The surface this nanobody covers on YbeY, an endoribonuclease from Lentisphaerota, spans a helix, several strands and a loop. The helix offers an exposed glutamate, the strands mix aromatic and charged side chains, and the loop presents a greasy leucine and phenylalanine.

Target sequence: MKHLNSSWETRRYPRPKRSELARLARRAAELAGLPADFDWDLDIRFVGDRTMAQANAEFVGHEGTTDVITFSYFDDPGSLFPGEAAVELLICLDAARREGEKRADSSYSREVVLYIVHGLLHSAGEDDLSPAPRRRMRRREREVLAGLEPEFDFTALFPPPGFRR

Starting nanobody: EVQLVESGGGLVQPGGSLRLSCAASGFTVSFKAMAWYRQAPGKGRELVAGILVLGGLYYADSVKGRFTISRDNAKNTLYLQMNSLRPEDTAVYYCAARLYDPSTGGTVIHWGQGTLVTVSS

A model of the two together, with the target as the first chain:
């Protein structure tokens, strides 16, 4: 990963420190098995339900919102962008809040990291479209999260709403 | 029917500016990978600037700082603002979009007809 570009497109959630987000994204990409031996860019947009619903309708033709949308340019033979390699993630913070609050063993902060990890695993070639790939995706997610937890304080990186002092 | 129609080309002096437009029909420009290419006489087509699905931007080194790609979703139009134009920018400029092709399960590139930009004193 050569560069991380990110945009924080809501004021409802406290922003991460840019250096810590970049450090987490590099480690998550490495643990997900994305290439370390050539240049590629990661672009992450952190959004709410409104923007996510627009993107989901425009790109996939579905109504409503979702948790993460991933675009990978590693598997595109470069027909429009020859010599470029990139991953784009659209991450819904409102979805992370809802899912993190539903489970006693999760949190908003952990769900945001999980959505980043999920998008990176998709870009590395994992899918969840059928039962066996889905089980492997869930195992890979747990493995990558377990690798990140000793190196990062997820709550400090993605503080939940109202956590600011 | 997918169509891409470029406009705004013309003759301009070195140091001048032009704004190219690419009006799209048959699809929405939002959340699409789109690009401007150019082809100088006797040369192959080269990528000038691109915009990725989520808004990531690419510029060829030869145009960085002088050219700006953008899109206006409400007008369904892609733009290329070209400033500080040089004689080596003389080319036919093409708009391109990568669209999903359900017949192949992959993607296909749609091209416009091109618009001529001539930079000469």
């Amino acid at each position: 990963m050569k560069h991380l570009n990110s945009s924080w497109e809501t004021r409802r959630y406290p922003r991460p420190k840019r250096s810590e987000l970049a450090r987490l994204a590099r480690r998550a990409a490495e643990l997900a098995g994305l290439p370390a031996d050539f240049d590629w860019d990661l672009d992450i947009r952190f959004v709410g339900d409104r923007t996510m619903a627009q993107a989901n309708a425009e790109f996939v033709g579905h109504e409503g919102t979702t948790d993460v949308i991933t675009f990978s340019y590693f598997d595109d033979p470069g027909s429009l962008f020859p010599g470029e390699a990139a991953v784009e993630l659209l991450i819904c913070l409102d979805a992370a809040r809802r899912e993190g609050e539903k489970r006693a063993d999760s949190s908003y902060s952990r769900e945001v990291v999980l959505y980043i990890v999920h998008g990176l695993l998709h870009s590395a070639g994992e899918d969840d479209l059928s039962p066996a790939p889905r089980r492997r995706m869930r195992r890979r997610e747990r493995e990558v999260l377990a690798g990140l937890e000793p190196e990062f304080d997820f709550t400090a990186l993605f503080p939940p709403p109202g956590f600011r002092r | 029917e997918v169509q891409l129609v470029e406009s705004g080309g013309g003759l301009v002096q070195p140091g001048g500016s032009l704004r190219l437009s690419c009006a799209a029909s048959g699809f929405t420009v939002s959340f699409k990978a789109m690009a401007w290419y150019r082809q100088a006489p006797g040369k192959g087509r080269e990528l000038v600037a691109g915009i990725l699905v989520l808004g990531g931007l690419y510029y060829a080194d030869s145009v960085k700082g002088r050219f700006t790609i953008s899109r206006d979703n409400a007008k369904n139009t892609l733009y290329l603002q070209m400033n500080s134009l040089r004689p080596e920018d003389t080319a036919v400029y093409y708009c391109a979009a990568r669209l999903y092709d359900p017949s192949t399960g992959g993607t296909v590139i749609h091209w416009g007809q091109g618009t001529l930009v001539t930079v000469s004193s």

All structures and binding effects here are computed, not measured. Numbering runs sequentially along each chain and follows no antibody scheme.

In the starting model, the binder's first recognition loop, CDR1, lies against the helix at target Glu58. CDR2 hydrogen-bonds through its backbone to target Glu88, while framework and CDR3 residues help cover target Leu80 and Phe81. Each design below modifies the template, meaning the best design so far.

## Design 1: Leu54Phe + Arg98Tyr

The prediction for Leu54Phe + Arg98Tyr puts its effect on binding down as unfavorable. In the template, binder Leu54 nestles against target Phe71, Glu88, Leu89 and Leu90, and Arg98 in CDR3 forms a salt bridge with target Asp76. Tyrosine gives up that charge, but the variant cannot be placed reliably, so neither change can be singled out.

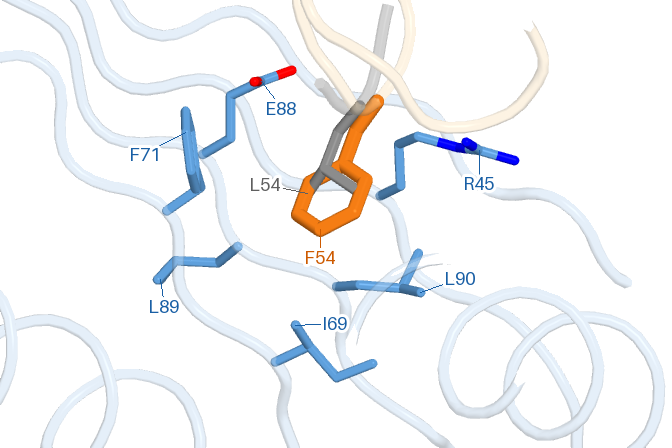
Leu54Phe near target Phe71, Glu88 and Leu90, with the old side chain gray, the new one orange and target residues blue. Each close-up shows one of several predicted models, with close polar atoms joined by dashes; the text counts only contacts that most of the models share.

## Design 2: Tyr58Arg

Looking at Tyr58Arg, the computed binding verdict is favorable. The CDR2 tyrosine simply rests against target Glu84. Arginine keeps that contact and adds salt bridges to target Asp43 and Glu84, suggesting that positive charge suits this acidic patch. Binder Lys32 also pairs with target Glu58. This design becomes the template.

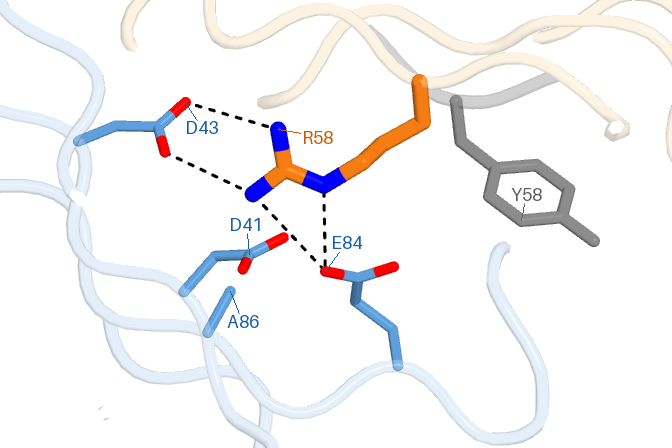
Tyr58Arg beside target Asp41, Asp43 and Glu84.

## Design 3: Ala33Pro + Val53Ala

For binding to the target, Ala33Pro + Val53Ala is predicted to be highly beneficial. In CDR1, proline keeps alanine's contact with target Phe81 and adds Tyr73. In CDR2, Ala53 lets go of target Phe59 but retains Phe71 and the backbone hydrogen bonds to Tyr73 and Glu88.

Binder Phe31 shifts onto target Thr51 and Leu90, and binder Thr28 settles against target Glu58. Proline may stiffen its loop while alanine allows a closer fit, though their shares cannot be separated. Both changes join the template.

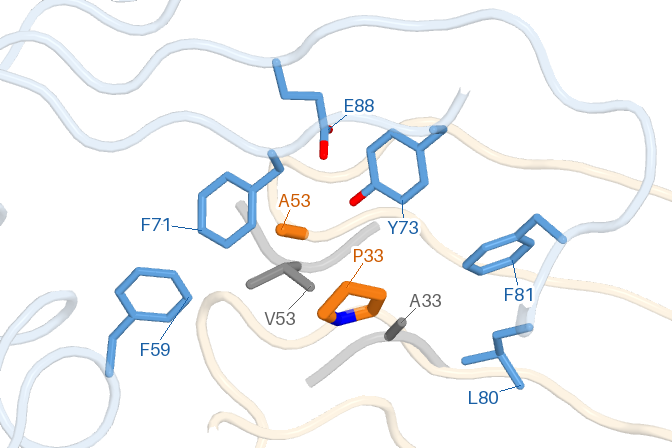
Ala33Pro + Val53Ala among target Phe59, Phe71, Tyr73 and Phe81.

## Design 4: Leu54Phe + Arg58Val

As I read the prediction, Leu54Phe + Arg58Val is a loss for binding. Phenylalanine adds contacts with target Phe71 and Leu90. Valine still touches target Glu84 but cannot replace arginine's salt bridges, which in this template reach Asp41 and Glu84. The lost charge may outweigh the extra packing, or the ring itself may fit poorly.

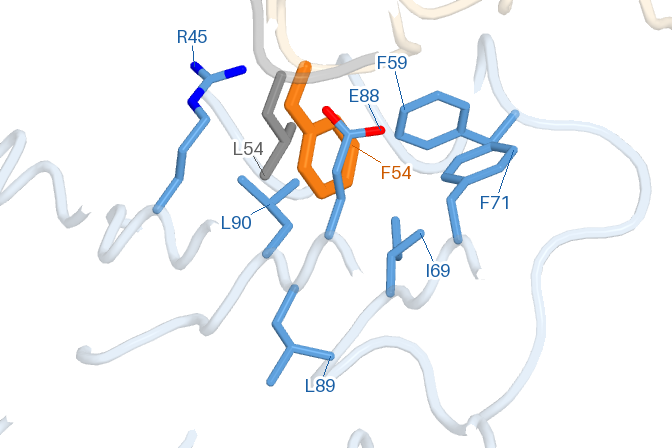
Leu54Phe with target Arg45, Phe71, Leu89 and Leu90.

## Design 5: Phe27Tyr + Thr28Arg

The modelled effect of Phe27Tyr + Thr28Arg on binding is unfavorable. Binder Thr28 holds target Glu58 through hydrogen bonds and packing, and arginine substitutes a salt bridge. Binder Lys32 loses its own bridge to that glutamate, so the new charge may merely displace an existing partner. Tyr27 makes no lasting contact with the target.

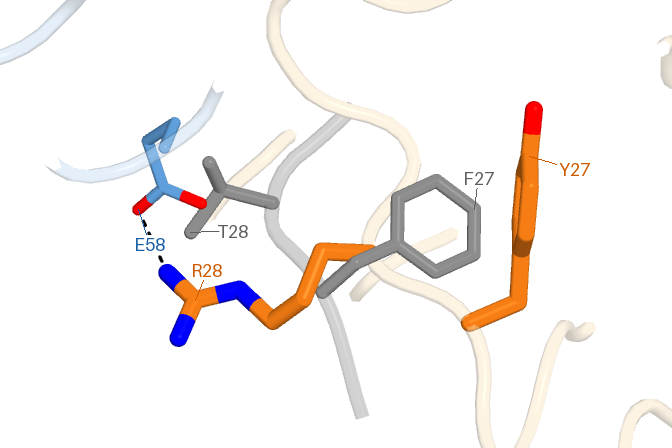
Phe27Tyr + Thr28Arg near target Glu58.

## Design 6: Ala53Met + Arg58Trp

For Ala53Met + Arg58Trp, the predicted binding verdict is strongly unfavorable. No dependable bound structure emerges. Methionine could crowd the spot where the binder's backbone meets target Tyr73 and Glu88, and tryptophan removes the charge facing target Asp41 and Glu84. Either might account for the drop.

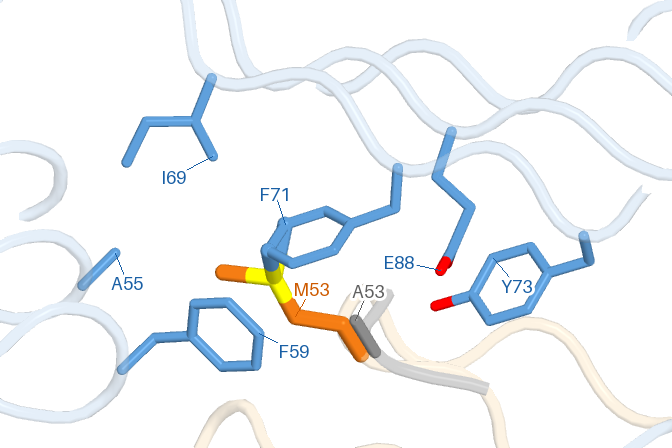
Ala53Met amid target Phe59, Phe71, Tyr73 and Glu88.

## Design 7: Leu54Lys

For binding to YbeY, Leu54Lys is expected to be very harmful. The binder's leucine lies against target Arg45, Glu88 and Leu89. Lysine would bring positive charge into a partly greasy site beside an arginine. That is a plausible mismatch, although the variant's placement is too uncertain to show it.

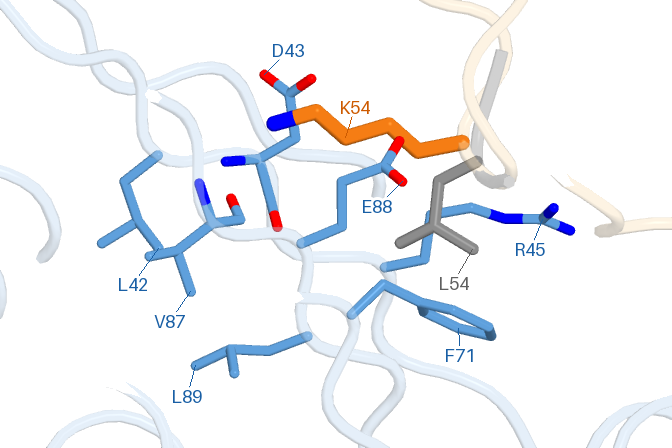
Leu54Lys laid onto the template's pose, near target Arg45, Glu88 and Leu89.

## Design 8: Phe27Arg

The way I see it, Phe27Arg is a large predicted loss for binding. Binder Phe27 only grazes target Glu58, and arginine finds no steady partner, so direct contacts explain little. Neighboring Thr28 and Phe31 lose some of their template contacts, hinting that the phenylalanine supports the shape of CDR1.

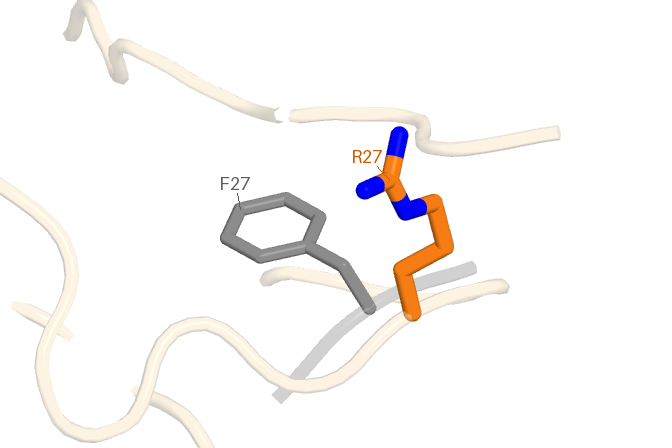
Phe27Arg, with the old binder laid onto the new pose and no target residue close enough to draw.

## Design 9: Leu52Val

The prediction for Leu52Val marks its effect on binding as sharply unfavorable. Either side chain at this CDR2 position touches target Tyr73, Phe81 and Glu88, so the partners alone don't explain it. The shorter valine may seat the binder differently, since binder Thr28 loses a hydrogen bond and packing with target Glu58.

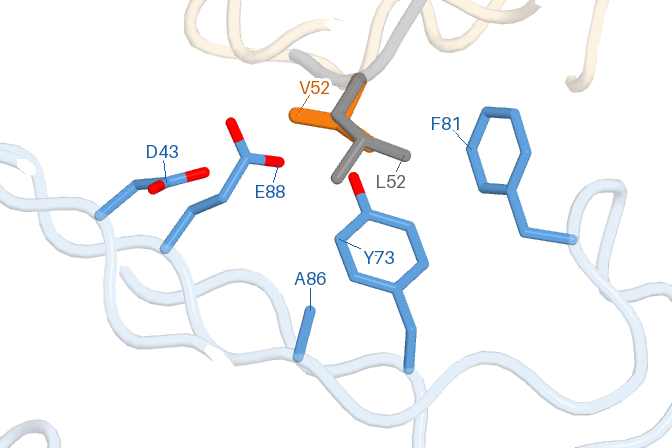
Leu52Val against target Tyr73, Phe81 and Glu88.

## Design 10: Leu54Tyr

Looking at Leu54Tyr, the modelled binding verdict is heavily unfavorable. A rigid ring with a polar tip replaces the leucine beside target Arg45 and Leu89, and no trustworthy arrangement results. A poor fit for aromatic rings would agree with the Phe54 designs, though those carry other changes too.

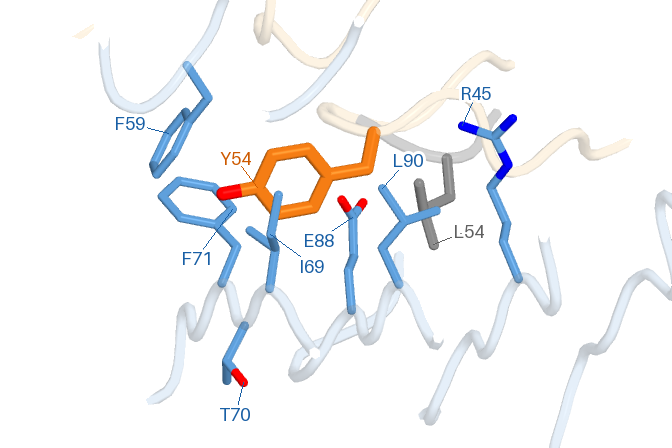
Leu54Tyr near target Arg45, Phe71, Glu88 and Leu90.

## Design 11: Phe27Leu + Leu52Trp

For binding, Phe27Leu + Leu52Trp is computed to be very damaging. Tryptophan keeps leucine's partners and extends to target Glu84 and Ala86, while Leu27 has no stable target contact. Binder Phe31 leaves target Thr51 and Leu90. Either the added bulk or weaker support within CDR1 could be responsible.

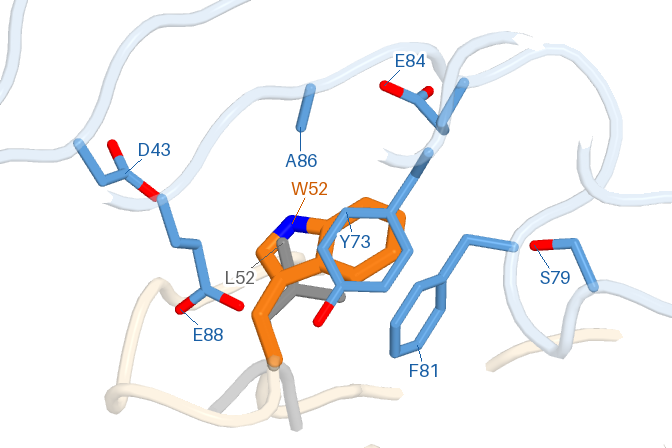
Leu52Trp with target Tyr73, Phe81, Glu84 and Ala86.

## Design 12: Leu52Phe + Ala53Tyr

I read Leu52Phe + Ala53Tyr as a major loss for predicted binding. Phe52 gains target Glu84 and Ala86, and Tyr53 adds packing with target Phe59 and Tyr73 while keeping its backbone hydrogen bonds. Binder Phe31 again slips off target Thr51 and Leu90, so the larger rings may win local contacts at the expense of overall fit.

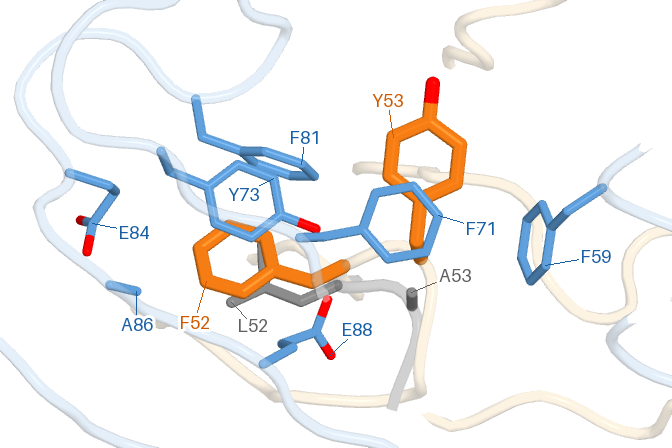
Leu52Phe + Ala53Tyr among target Phe59, Tyr73, Phe81 and Glu88.

## Design 13: Leu54Lys + Gly55Arg

The computed effect of Leu54Lys + Gly55Arg on binding is strongly unfavorable. The template's leucine leans on target Arg45, and its glycine just brushes target Glu88. The variant has no reliable pose, but repulsion from Arg45 is plausible. Lysine alone already fares badly, leaving the new arginine's role unclear.

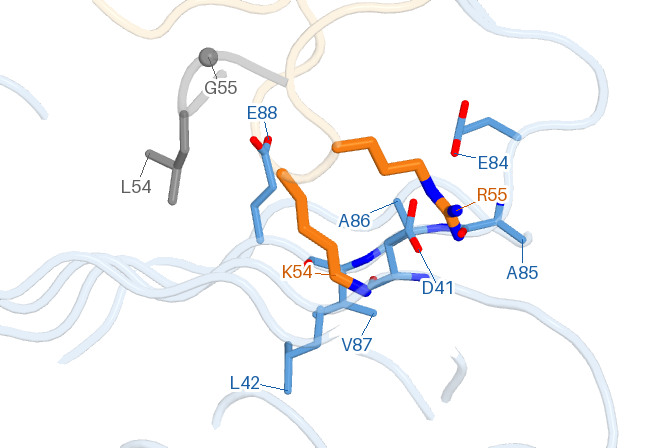
Leu54Lys + Gly55Arg laid onto the template's pose, near target Asp41, Glu84 and Glu88.

## Design 14: Leu52Phe + Gly55Leu

With Leu52Phe + Gly55Leu, the predicted binding verdict is deeply unfavorable. Leu55 reaches target Ser6, Ser7, Asp43 and Arg45, and Phe52 adds target Ala86. Meanwhile, binder Thr28 and Phe31 lose some template packing. Extra bulk in CDR2 again seems to disturb CDR1.

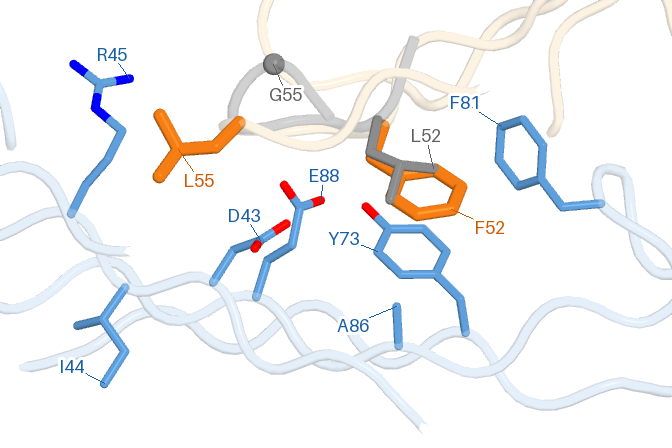
Leu52Phe + Gly55Leu beside target Asp43, Arg45, Tyr73 and Phe81.

## Design 15: Gly55Lys

For binding to the target, Gly55Lys is predicted to be severely harmful. Where glycine makes little contact, lysine gains a backbone hydrogen bond to target Glu88 but presses its positive charge close to target Arg45. Repulsion is a likely cost, and the loop may also miss glycine's backbone freedom.

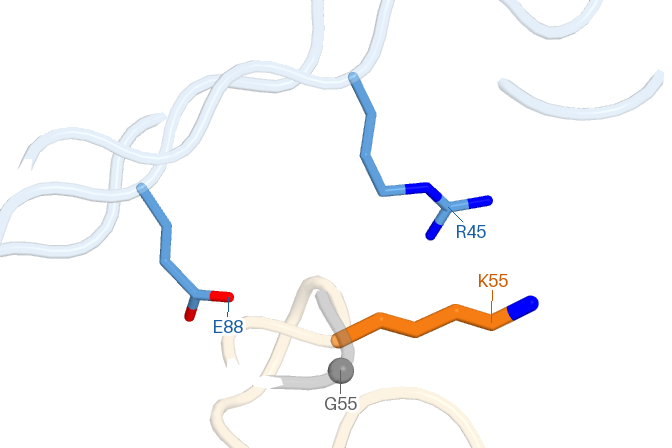
Gly55Lys next to target Arg45 and Glu88.

## Design 16: Leu52Ser + Arg98Gln

To my eye, Leu52Ser + Arg98Gln is a loss for modelled binding. Serine hydrogen-bonds to target Glu88 but gives up Phe81. Glutamine trades arginine's contact with target Tyr73 for Gly78, Ser79 and Leu80, including a hydrogen bond to the Leu80 backbone. These additions may not repay the lost hydrophobic packing.

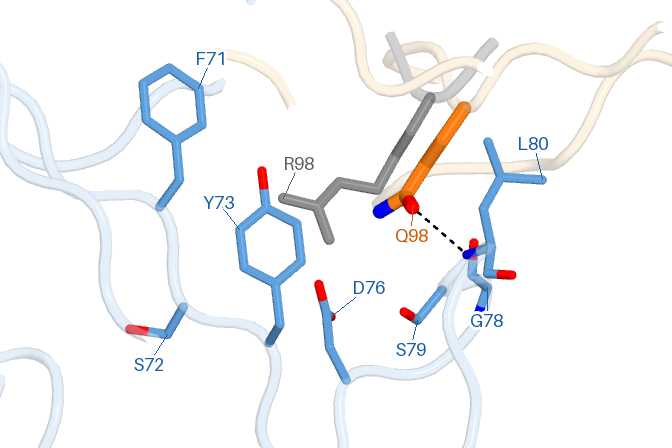
Arg98Gln by target Tyr73, Gly78, Ser79 and Leu80.

## Design 17: Arg58Gly

The prediction for Arg58Gly rates its effect on binding as highly unfavorable. Glycine loses the salt bridges to target Asp41 and Glu84 and offers no steady contact in return. Together with Tyr58Arg, this single change supports the value of arginine here.

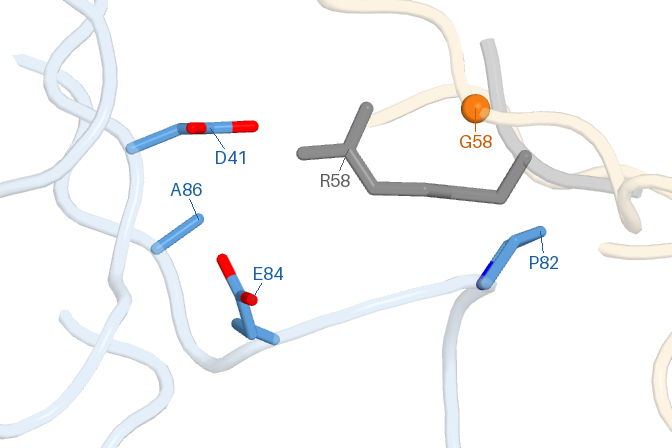
Arg58Gly opposite target Asp41 and Glu84.

## Design 18: Gly50Lys

Looking at Gly50Lys, the computed binding verdict is very unfavorable. This CDR2 glycine scarcely meets target Phe81, and lysine only skims Phe81 and Glu84, forming no salt bridge. Binder Thr28 loses part of its hold on target Glu58. The local contacts offer no clear cause, though there may be too little room for lysine.

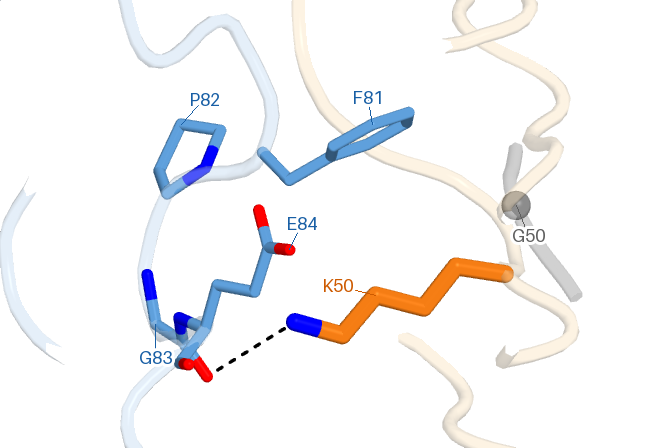
Gly50Lys near target Phe81, Pro82 and Glu84.

## What this target wants

The best design overall is Design 3, carrying Ala33Pro + Val53Ala + Tyr58Arg. Its predicted binding is far better than that of the starting nanobody, with moderate confidence in the modelled interface.

Final sequence: EVQLVESGGGLVQPGGSLRLSCAASGFTVSFKPMAWYRQAPGKGRELVAGILALGGLRYADSVKGRFTISRDNAKNTLYLQMNSLRPEDTAVYYCAARLYDPSTGGTVIHWGQGTLVTVSS

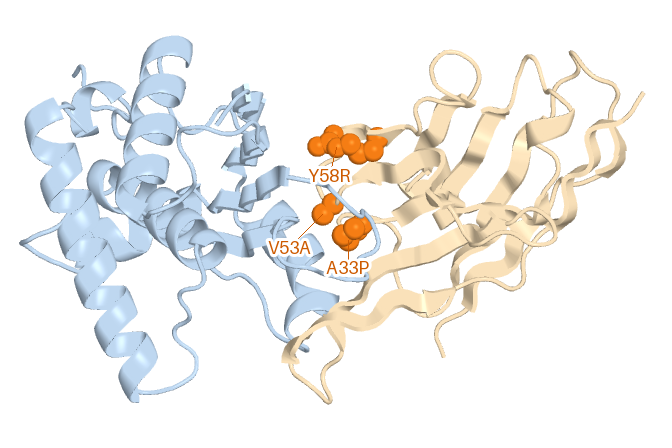
The final complex, with the target pale blue, the binder pale orange and the Ala33Pro + Val53Ala + Tyr58Arg side chains as orange spheres.

The predictions favor a compact CDR2 whose backbone can hydrogen-bond to target Tyr73 and Glu88. On the binder, that means leucines at 52 and 54, a small residue at 53, glycines at 50 and 55, and arginine at 58 facing the target's acidic patch.

They also favor a CDR1 that keeps Phe27, holds target Glu58 with Thr28 and Lys32, and sets Phe31 against target Thr51 and Leu90. Binder Pro33 meets target Tyr73 and Phe81. Binder Ala35, Tyr37, Leu47 and Ile109 supply largely hydrophobic cover for the target's greasy loop, though no design varies them.

The changes to avoid, by these predictions, are bulky replacements at binder positions 52 to 55, positive charge near target Arg45, shortening binder Leu52 and removing binder Arg58. Touching more of this target does not by itself improve predicted binding.